# Minibinder mutations at a MraZ interface

Target, the transcriptional regulator MraZ from a Gemmatimonadota bacterium: MSGLLGRHEFQIDAKGRVSLPSAFRRVVSAEPMVLLQWQPTHLELFPCETWTDIQKNLLTHRRAKKDGGAYLRRITASAVEVEPDAHGRIRIPGWLREQAGLGDSVLFIGALDRIELWHPDRFEEQLRTGQEDDDDFAAQIFG

Starting 63-residue minibinder: SQELWSELKSAYGAGDVPRALELIEILTERVRAQEPESEEERRGANASLIFLEDLRRMVRRMQ

The two are predicted to dock like this:
């Protein structure tokens, strides 16, 4: 799978559906994806291949810890399978939209192996608060 | 309700631990007070409670 890149903004309709950007649809398979929230700031949408790898890692860590089943259950309890409809739209359940603080639109961010879903204003705020760590990270990656 | 979730996001992003913990408690109480009528609503309420508990642990470690 090629890396997911770029940013795209779309409106959420009255039924909670939003278009998956065509640039991302051309990269991901037709298989169901997984939508979930790890942090309060945004949602993450995992293509099938990425989710398969995450599941393997979760199961490995579960076996390595005495209470591994508990944390796995907590992670997977909020996960929702999503499948684009015939028009290329995904449905965000109302409880998850509210929990993530999504309004009438969604900012989609390509994050290489996953897609992030943000409230547009919150994304701009997150970029500003994260700038002081960027120089150290860039040195590690680009050297 | 959506305002409370948005305020939690802002407090968390700003590193405002006392406010984030207060909002987590308020939201937990509101989710527990819900009377879900469908399977999707019940699953959502349970998922939100699990999310809030995990977030509480994360925020406490930020101190």
């Amino acid at each position: 799978m090629s890396g997911l890149l770029g940013r795209h903004e779309f409106q959420i309709d009255a039924k909670g559906r939003v278009s998956l950007p065509s640039a991302f649809r051309r990269v991901v398979s037709a298989e169901p994806m997984v939508l979930l929230q790890w942090q309060p700031t945004h949602l993450e949408l995992f293509p099938c291949e990425t989710w398969t790898d995450i599941q393997k890692n979760l199961l490995t860590h579960r076996r390595a810890k005495k209470d591994g089943g508990a944390y796995l259950r907590r992670i997977t309890a909020s996960a929702v399978e999503v499948e684009p409809d015939a028009h290329g739209r995904i449905r965000i359940p109302g409880w998850l939209r509210e929990q993530a603080g999504l309004g009438d639109s969604v900012l989609f961010i390509g994050a290489l192996d996953r897609i992030e879903l943000w409230h547009p204003d919150r994304f701009e705020e997150q970029l500003r608060t994260g700038q002081e760590d960027d120089d150290d990270f860039a040195a590690q990656i680009f050297g | 309700s959506q305002e409370l979730w948005s305020e939690l996001k802002s407090a968390y992003g700003a590193g405002d631990v006392p406010r984030a913990l207060e909002l987590i408690e308020i939201l937990t109480e509101r989710v527990r007070a819900q009377e879900p009528e469908s399977e999707e609503e019940r699953r959502g309420a349970n998922a939100s409670l699990i999310f809030l508990e995990d977030l509480r642990r994360m925020v406490r470690r930020m101190q």

The site ran from the target's Gln37–Thr41 segment to a helix bearing Arg74 and another bearing Trp95, Glu98 and Gln99. Binder helices 1 and 3 lay across it, meeting around the target's Pro40. All structures and binding outcomes here were computed, not measured. Each variant was made from, and compared with, the best design so far.

## Helix 3 and the start of helix 1

Q2R/S10G/D54L was expected to reduce affinity sharply. It could not be placed reliably on the target. Leucine could not replace the salt bridge from binder Asp54 to the target's Arg74, though the other mutations may also have mattered.

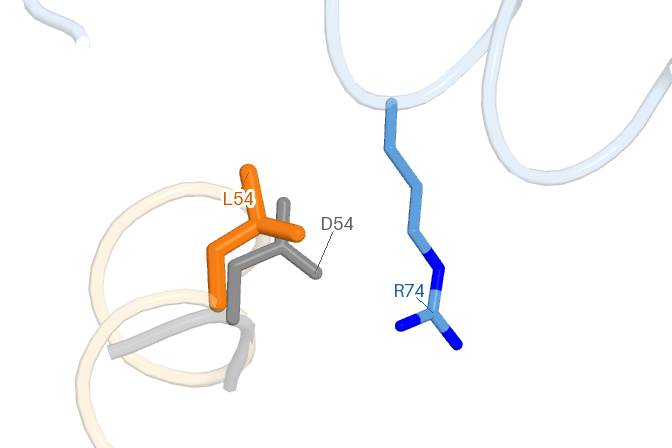
D54L near target Arg74, overlaid on the earlier pose, with the old side chain gray, the new one orange and target residues blue. These views use one predicted model apiece and draw its polar contacts as dashes; only those that persist from model to model count as bonds in the text.

The predicted effect of S10E/G44Y was strongly negative, and the binding position became uncertain. Binder Ser10 had no stable contact, while Gly44 grazed the target's Trp95, where a tyrosine ring may not have fitted.

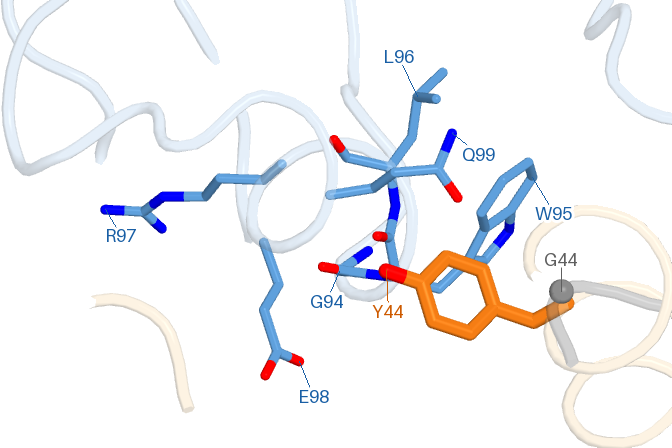
G44Y overlaid on the earlier pose, beside target Gly94 through Gln99.

S1R/E40W was expected to reduce affinity. No dependable complex emerged. The mutations removed the binder side chains that had hydrogen-bonded to the target's Glu98 and formed a salt bridge with its Arg91, respectively.

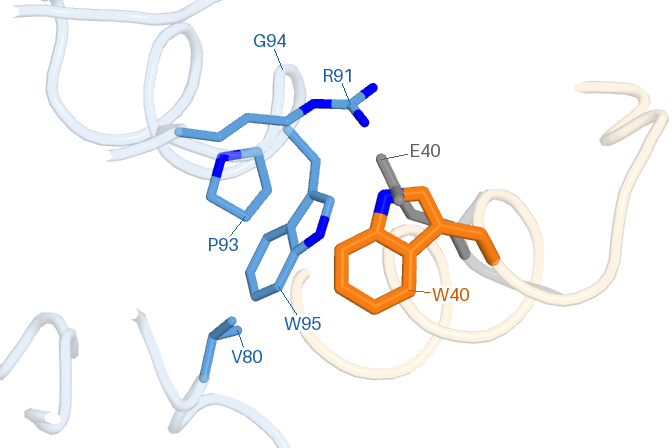
E40W near target Arg91, Pro93 and Trp95.

G44F alone had a negative predicted effect and left the pose unresolved. Glycine's lack of a side chain may have let helix 3 sit close to the target's Trp95.

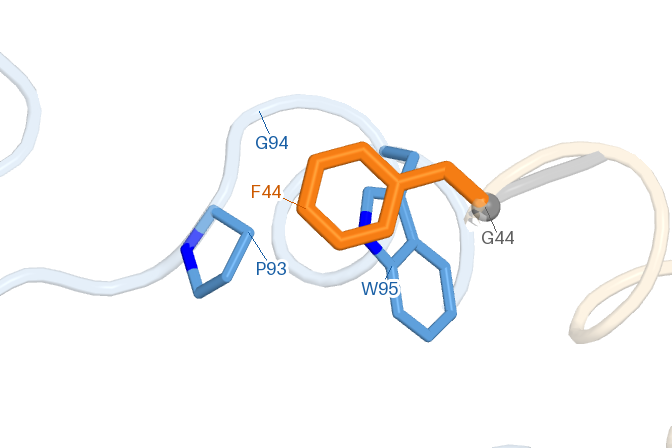
G44F overlaid on the earlier pose, beside target Pro93, Gly94 and Trp95.

For F51I/L55F, the predicted effect was very negative, with no trustworthy pose. Binder Phe51 had rested against the target's Gln37, Gln39, Pro40 and Gln99, and Leu55 against Pro40. Exchanging aromatic and branched shapes probably spoiled that fit.

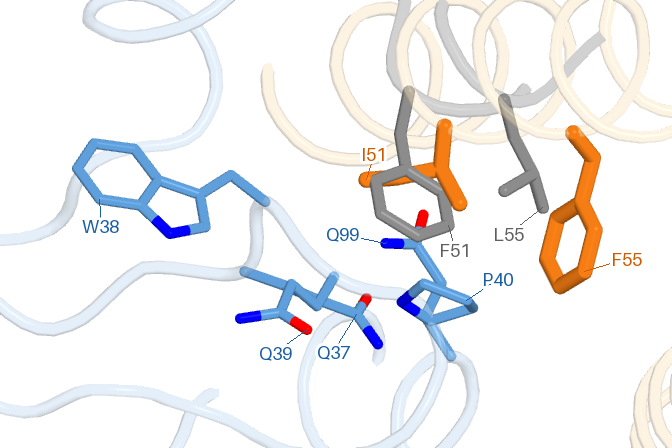
F51I/L55F with target Gln37 through Pro40 and Gln99.

W5H/E40Y/I50Q was expected to reduce affinity greatly. Its placement was unclear. It shrank the ring lying on the target's Glu98 and Gln99, removed the charge paired with Arg91 and put a polar group where isoleucine had met Ala77.

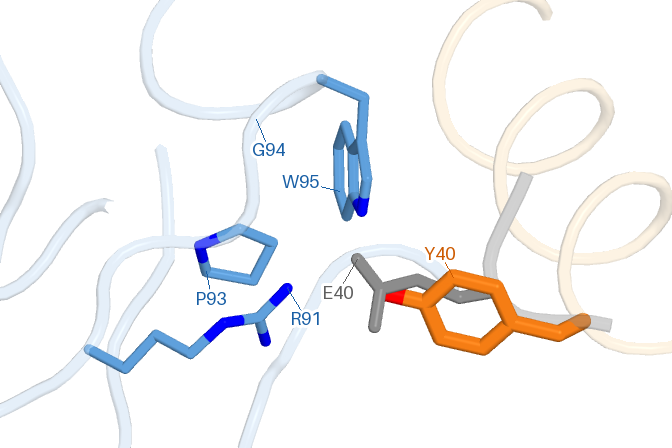
E40Y overlaid on the earlier pose, near target Arg91 and Trp95.

G44D had a strongly negative predicted effect, again without a reliable pose. Since both an acid and aromatics fared poorly, space beside the target's Trp95 was probably limited. The starting design remained the best so far.

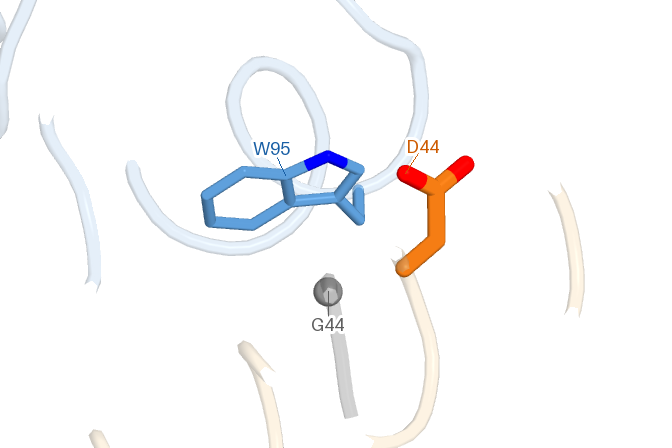
G44D beside target Trp95.

F51W/M58E was expected to enhance affinity and was carried forward. Binder Trp51 kept packing against the target's Gln37, Pro40 and Gln99, reached Arg74, and hydrogen-bonded to the Gln37 backbone, which phenylalanine's ring cannot do. Glu58 formed a salt bridge with the target's Arg74, where methionine had made no lasting contact. Either could have supplied the gain.

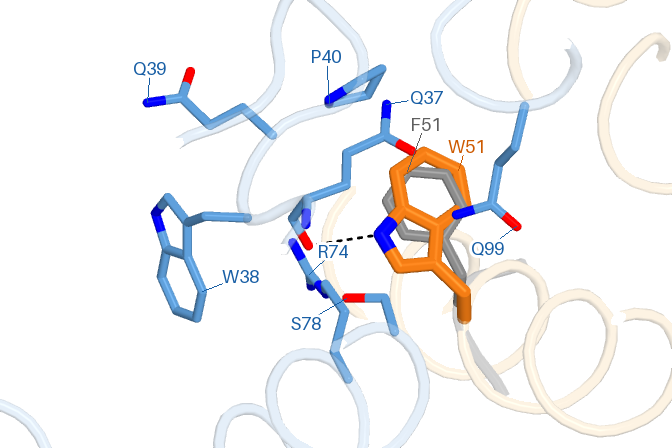
F51W among target Gln37 through Pro40, Arg74 and Gln99.

## Helix 1 and the Arg74 side of the site

The predicted effect of K9A was strongly positive, and it joined the best design so far. Binder Lys9 had hydrogen-bonded to the target's Ala100 backbone but held its positive charge near Arg122. Alanine gave up that bond while still touching Pro40, Thr41 and Arg122. The binder's Ser10 and Ser6 backbone now hydrogen-bonded to Arg122, and its Tyr12 reached Gln39. Relief of repulsion and crowding plausibly let helix 1 settle.

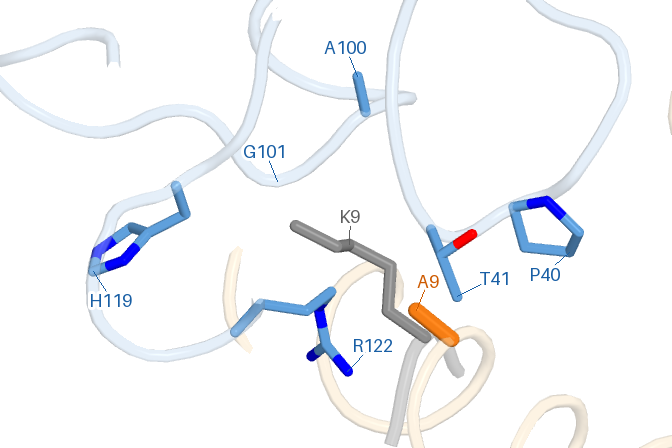
K9A near target Pro40, Thr41, Ala100 and Arg122.

Q2Y/W51T/E58W was expected to reduce affinity substantially. Binder Tyr2 traded a hydrogen bond to the target's Leu102 backbone for packing on Glu98, Gly101 and Gly103. Of tryptophan's partners, Thr51 retained only Gln99, and Trp58 lost the salt bridge to Arg74. The helix 3 losses seemed the likelier cause.

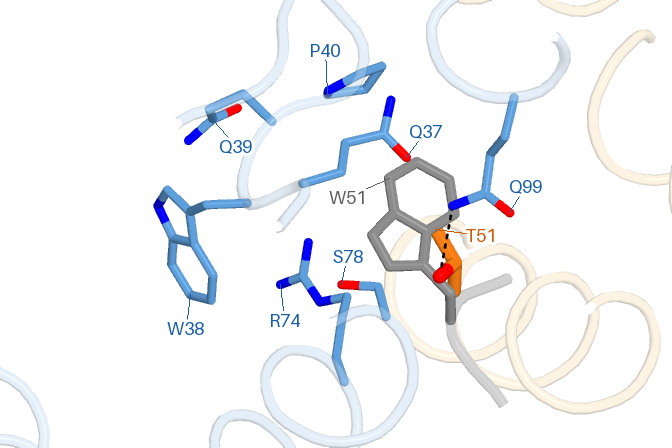
W51T among target Gln37 through Pro40, Arg74 and Gln99.

Q2F/G13D/R57L was expected to leave affinity about the same and was not kept. Binder Phe2 packed as tyrosine had, Asp13 brushed the target's Thr41, and Leu57 removed a positive charge near its Arg73. The changes may have been minor or offset each other.

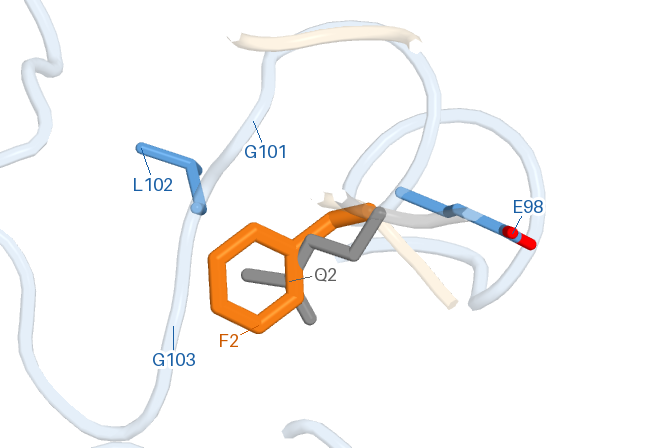
Q2F beside target Glu98 and Gly101 through Gly103.

Q2A/S6R/D54T had a positive predicted effect and became the best design so far. Binder Ala2 packed on the target's Glu98 and Gly101, giving up the Leu102 bond. The long Arg6 reached His119 and hydrogen-bonded to the Gly101 backbone. Thr54 replaced the salt bridge to Arg74 with a hydrogen bond and added packing on Ala70 and Tyr71, as suits a side chain with both hydroxyl and methyl groups. Binder Ser10 switched from Arg122 to Glu125, and Trp51 also bonded to the Trp38 backbone. No mutation could be credited individually.

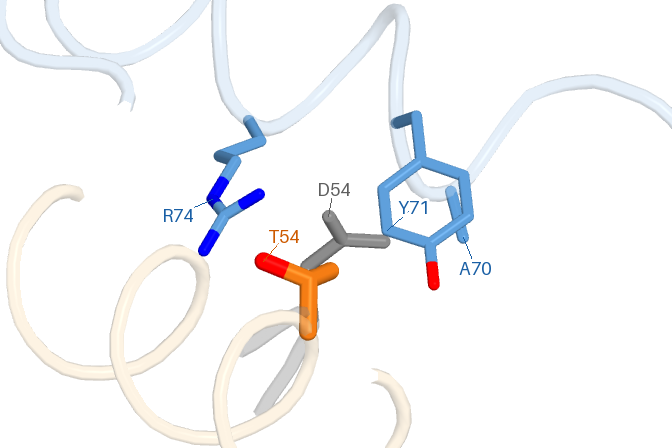
D54T with target Ala70, Tyr71 and Arg74.

S1A/Y12L/G13N was expected to reduce affinity. Binder Ala1 packed on the target's Glu98 and Asn13 hydrogen-bonded to its Gln126. However, Leu12 touched only Pro40, where tyrosine had also covered Gln39, and binder Trp51 lost its bond to Gln37. Those losses may have outweighed the additions.

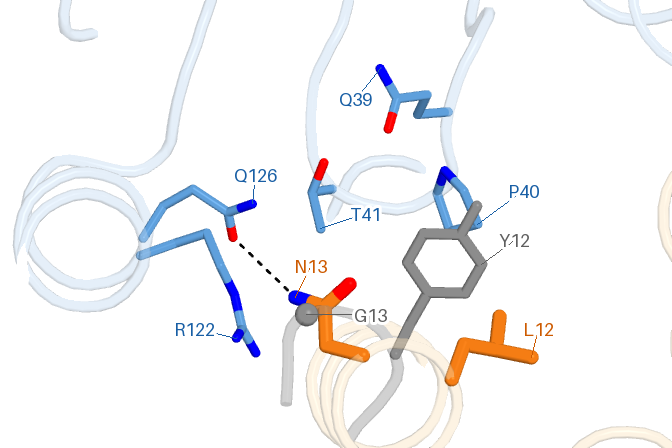
Y12L/G13N near target Gln39, Pro40, Arg122 and Gln126.

The predicted effect of R57M was neutral, so arginine stayed. It had only skimmed the target's Ala70 and Tyr71. Methionine packed on Ala70, but binder Trp51 lost its Trp38 bond, perhaps an even trade.

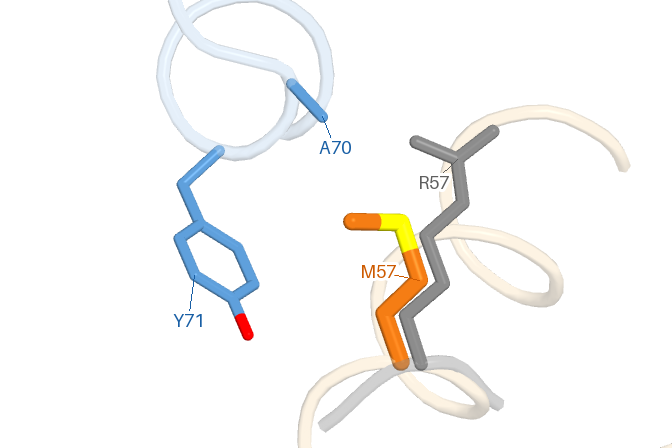
R57M beside target Ala70 and Tyr71.

## Around Pro40 and its neighbours

Y12R alone was expected to reduce affinity considerably. Like leucine, arginine kept contact with the target's Pro40 but lost Gln39, and binder contacts with Glu125, Ser78 and Arg73 also disappeared. Tyrosine's flat ring probably supported the wider fit better than either.

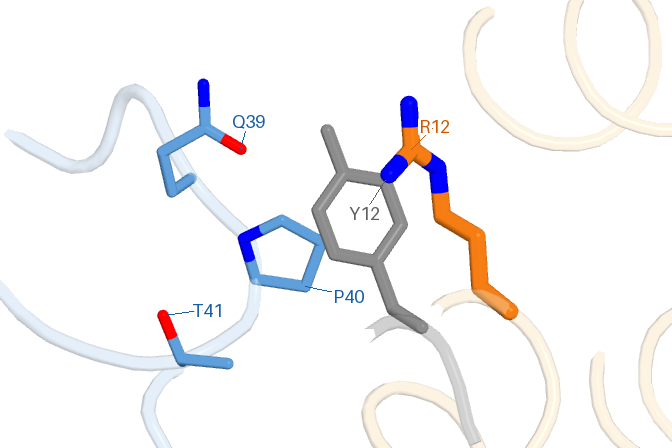
Y12R against target Gln39, Pro40 and Thr41.

A9F/E58I had a large negative predicted effect. Binder Phe9 reached the target's Gln99 and Ala100 but left Thr41, while Ile58 lost the Arg74 salt bridge. Binder Tyr12 lost its packing on Gln39, and Trp51 its bond to Gln37, suggesting that bulk at position 9 disturbed the neighbours.

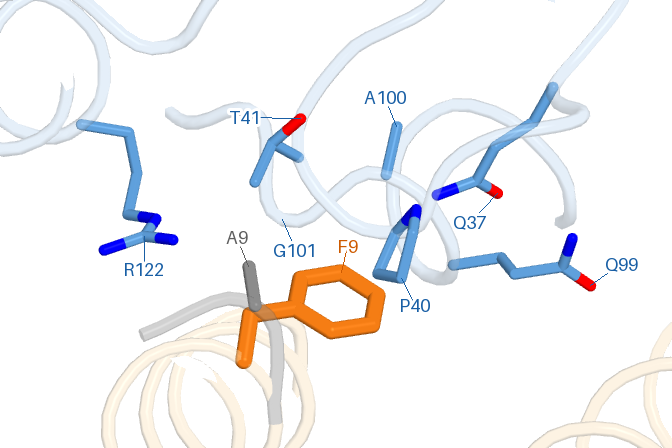
A9F near target Pro40, Thr41, Gln99 and Ala100.

With R6V/L8R/E58N, the predicted effect was strongly negative. No credible pose remained. Valine was probably too short to reach the target's Gly101 and His119, Arg8 put a charge near its Pro40, and neutral Asn58 could not form a salt bridge with its Arg74.

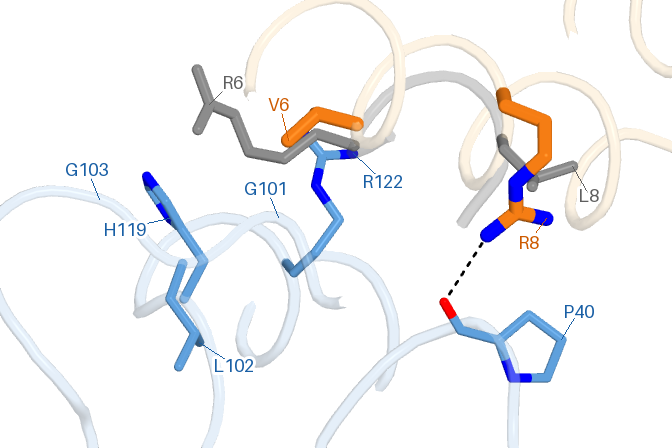
R6V/L8R near target Pro40, Gly101 and His119.

E40Q/I50E/W51Q was expected to reduce affinity markedly. Binder Gln40 lost the salt bridge to the target's Arg91, and Glu50 no longer packed on Arg73. Gln51 hydrogen-bonded to Arg74 and touched Gln99, but lost Pro40 and the Gln37 and Trp38 backbone bonds.

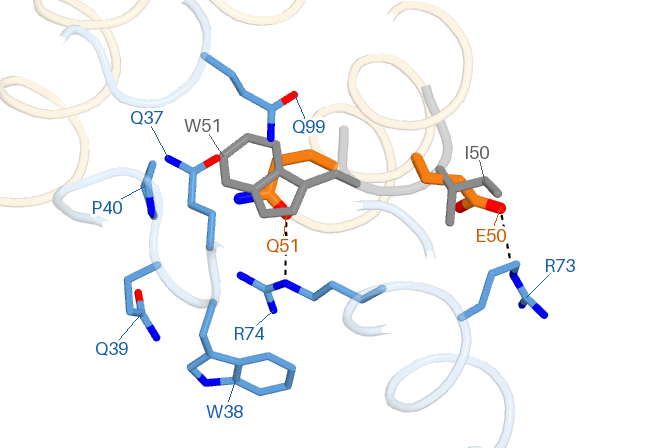
W51Q/I50E near target Gln37 through Pro40, Arg73, Arg74 and Gln99.

For S10E/W51D/R61I, the predicted effect was also very negative. Binder Glu10 and Ile61 lost hydrogen bonds to the target's Glu125 and Tyr71, respectively. Asp51 formed a salt bridge with Arg74 and bonded to Gln99, yet left Gln37, Trp38 and Pro40. As with threonine and glutamine, new polar contacts apparently could not replace the large ring, though none was tested alone.

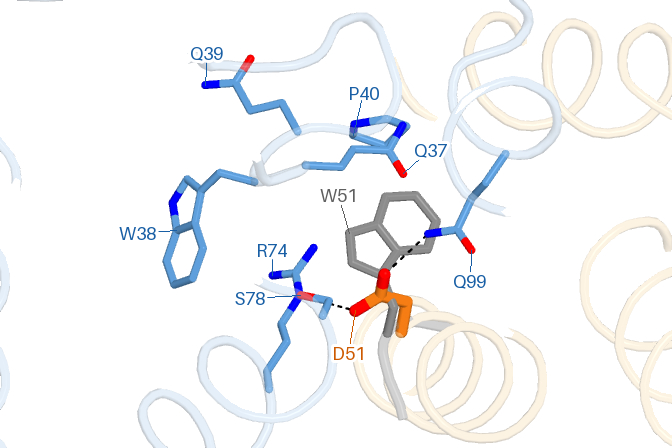
W51D among target Gln37 through Pro40, Arg74 and Gln99.

## The interface as a whole

The best design overall carried Q2A/S6R/K9A/F51W/D54T/M58E. Its interface was modelled with confidence, and it was expected to bind far more strongly than the starting design.

Final sequence: SAELWRELASAYGAGDVPRALELIEILTERVRAQEPESEEERRGANASLIWLETLRREVRRMQ

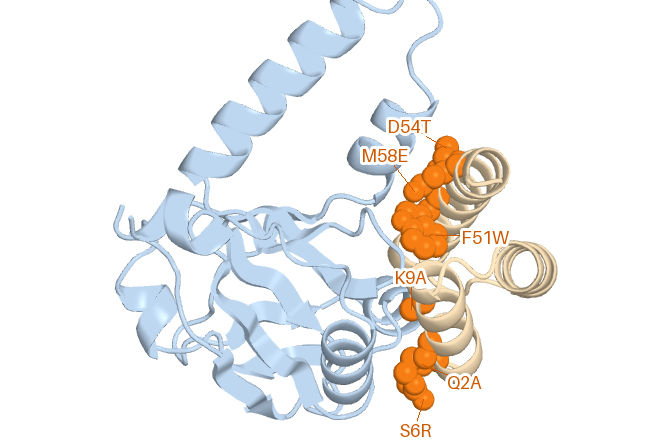
The final complex, with the target pale blue, the binder pale orange and side chains that differ from the start as orange spheres.

The predictions favored surrounding the target's Pro40 with tryptophan at binder position 51, tyrosine at 12, leucine at 55 and a small, uncharged residue at 9. Tryptophan offered both a broad surface and a donor for the target's backbone. The clearest single-mutation evidence supported Ala9, Tyr12 and Gly44.

Around that centre, the favored design met the target's Arg74 with Glu58 and Thr54, Arg91 with Glu40, Gly101 and His119 with Arg6, and Glu98 and Gln99 with Trp5. Binder Ser10, Ser48 and Arg61 added hydrogen bonds. Support for these was less direct, since they were changed only in combination or not at all. Binder positions 2 and 57 appeared more tolerant.

The predictions argued against a positive charge at binder position 9 near the target's Arg122, bulk at that position, and aromatic or acidic side chains at 44. They also disfavored giving up the rings at 12 and 51 or the acids at 40 and 58.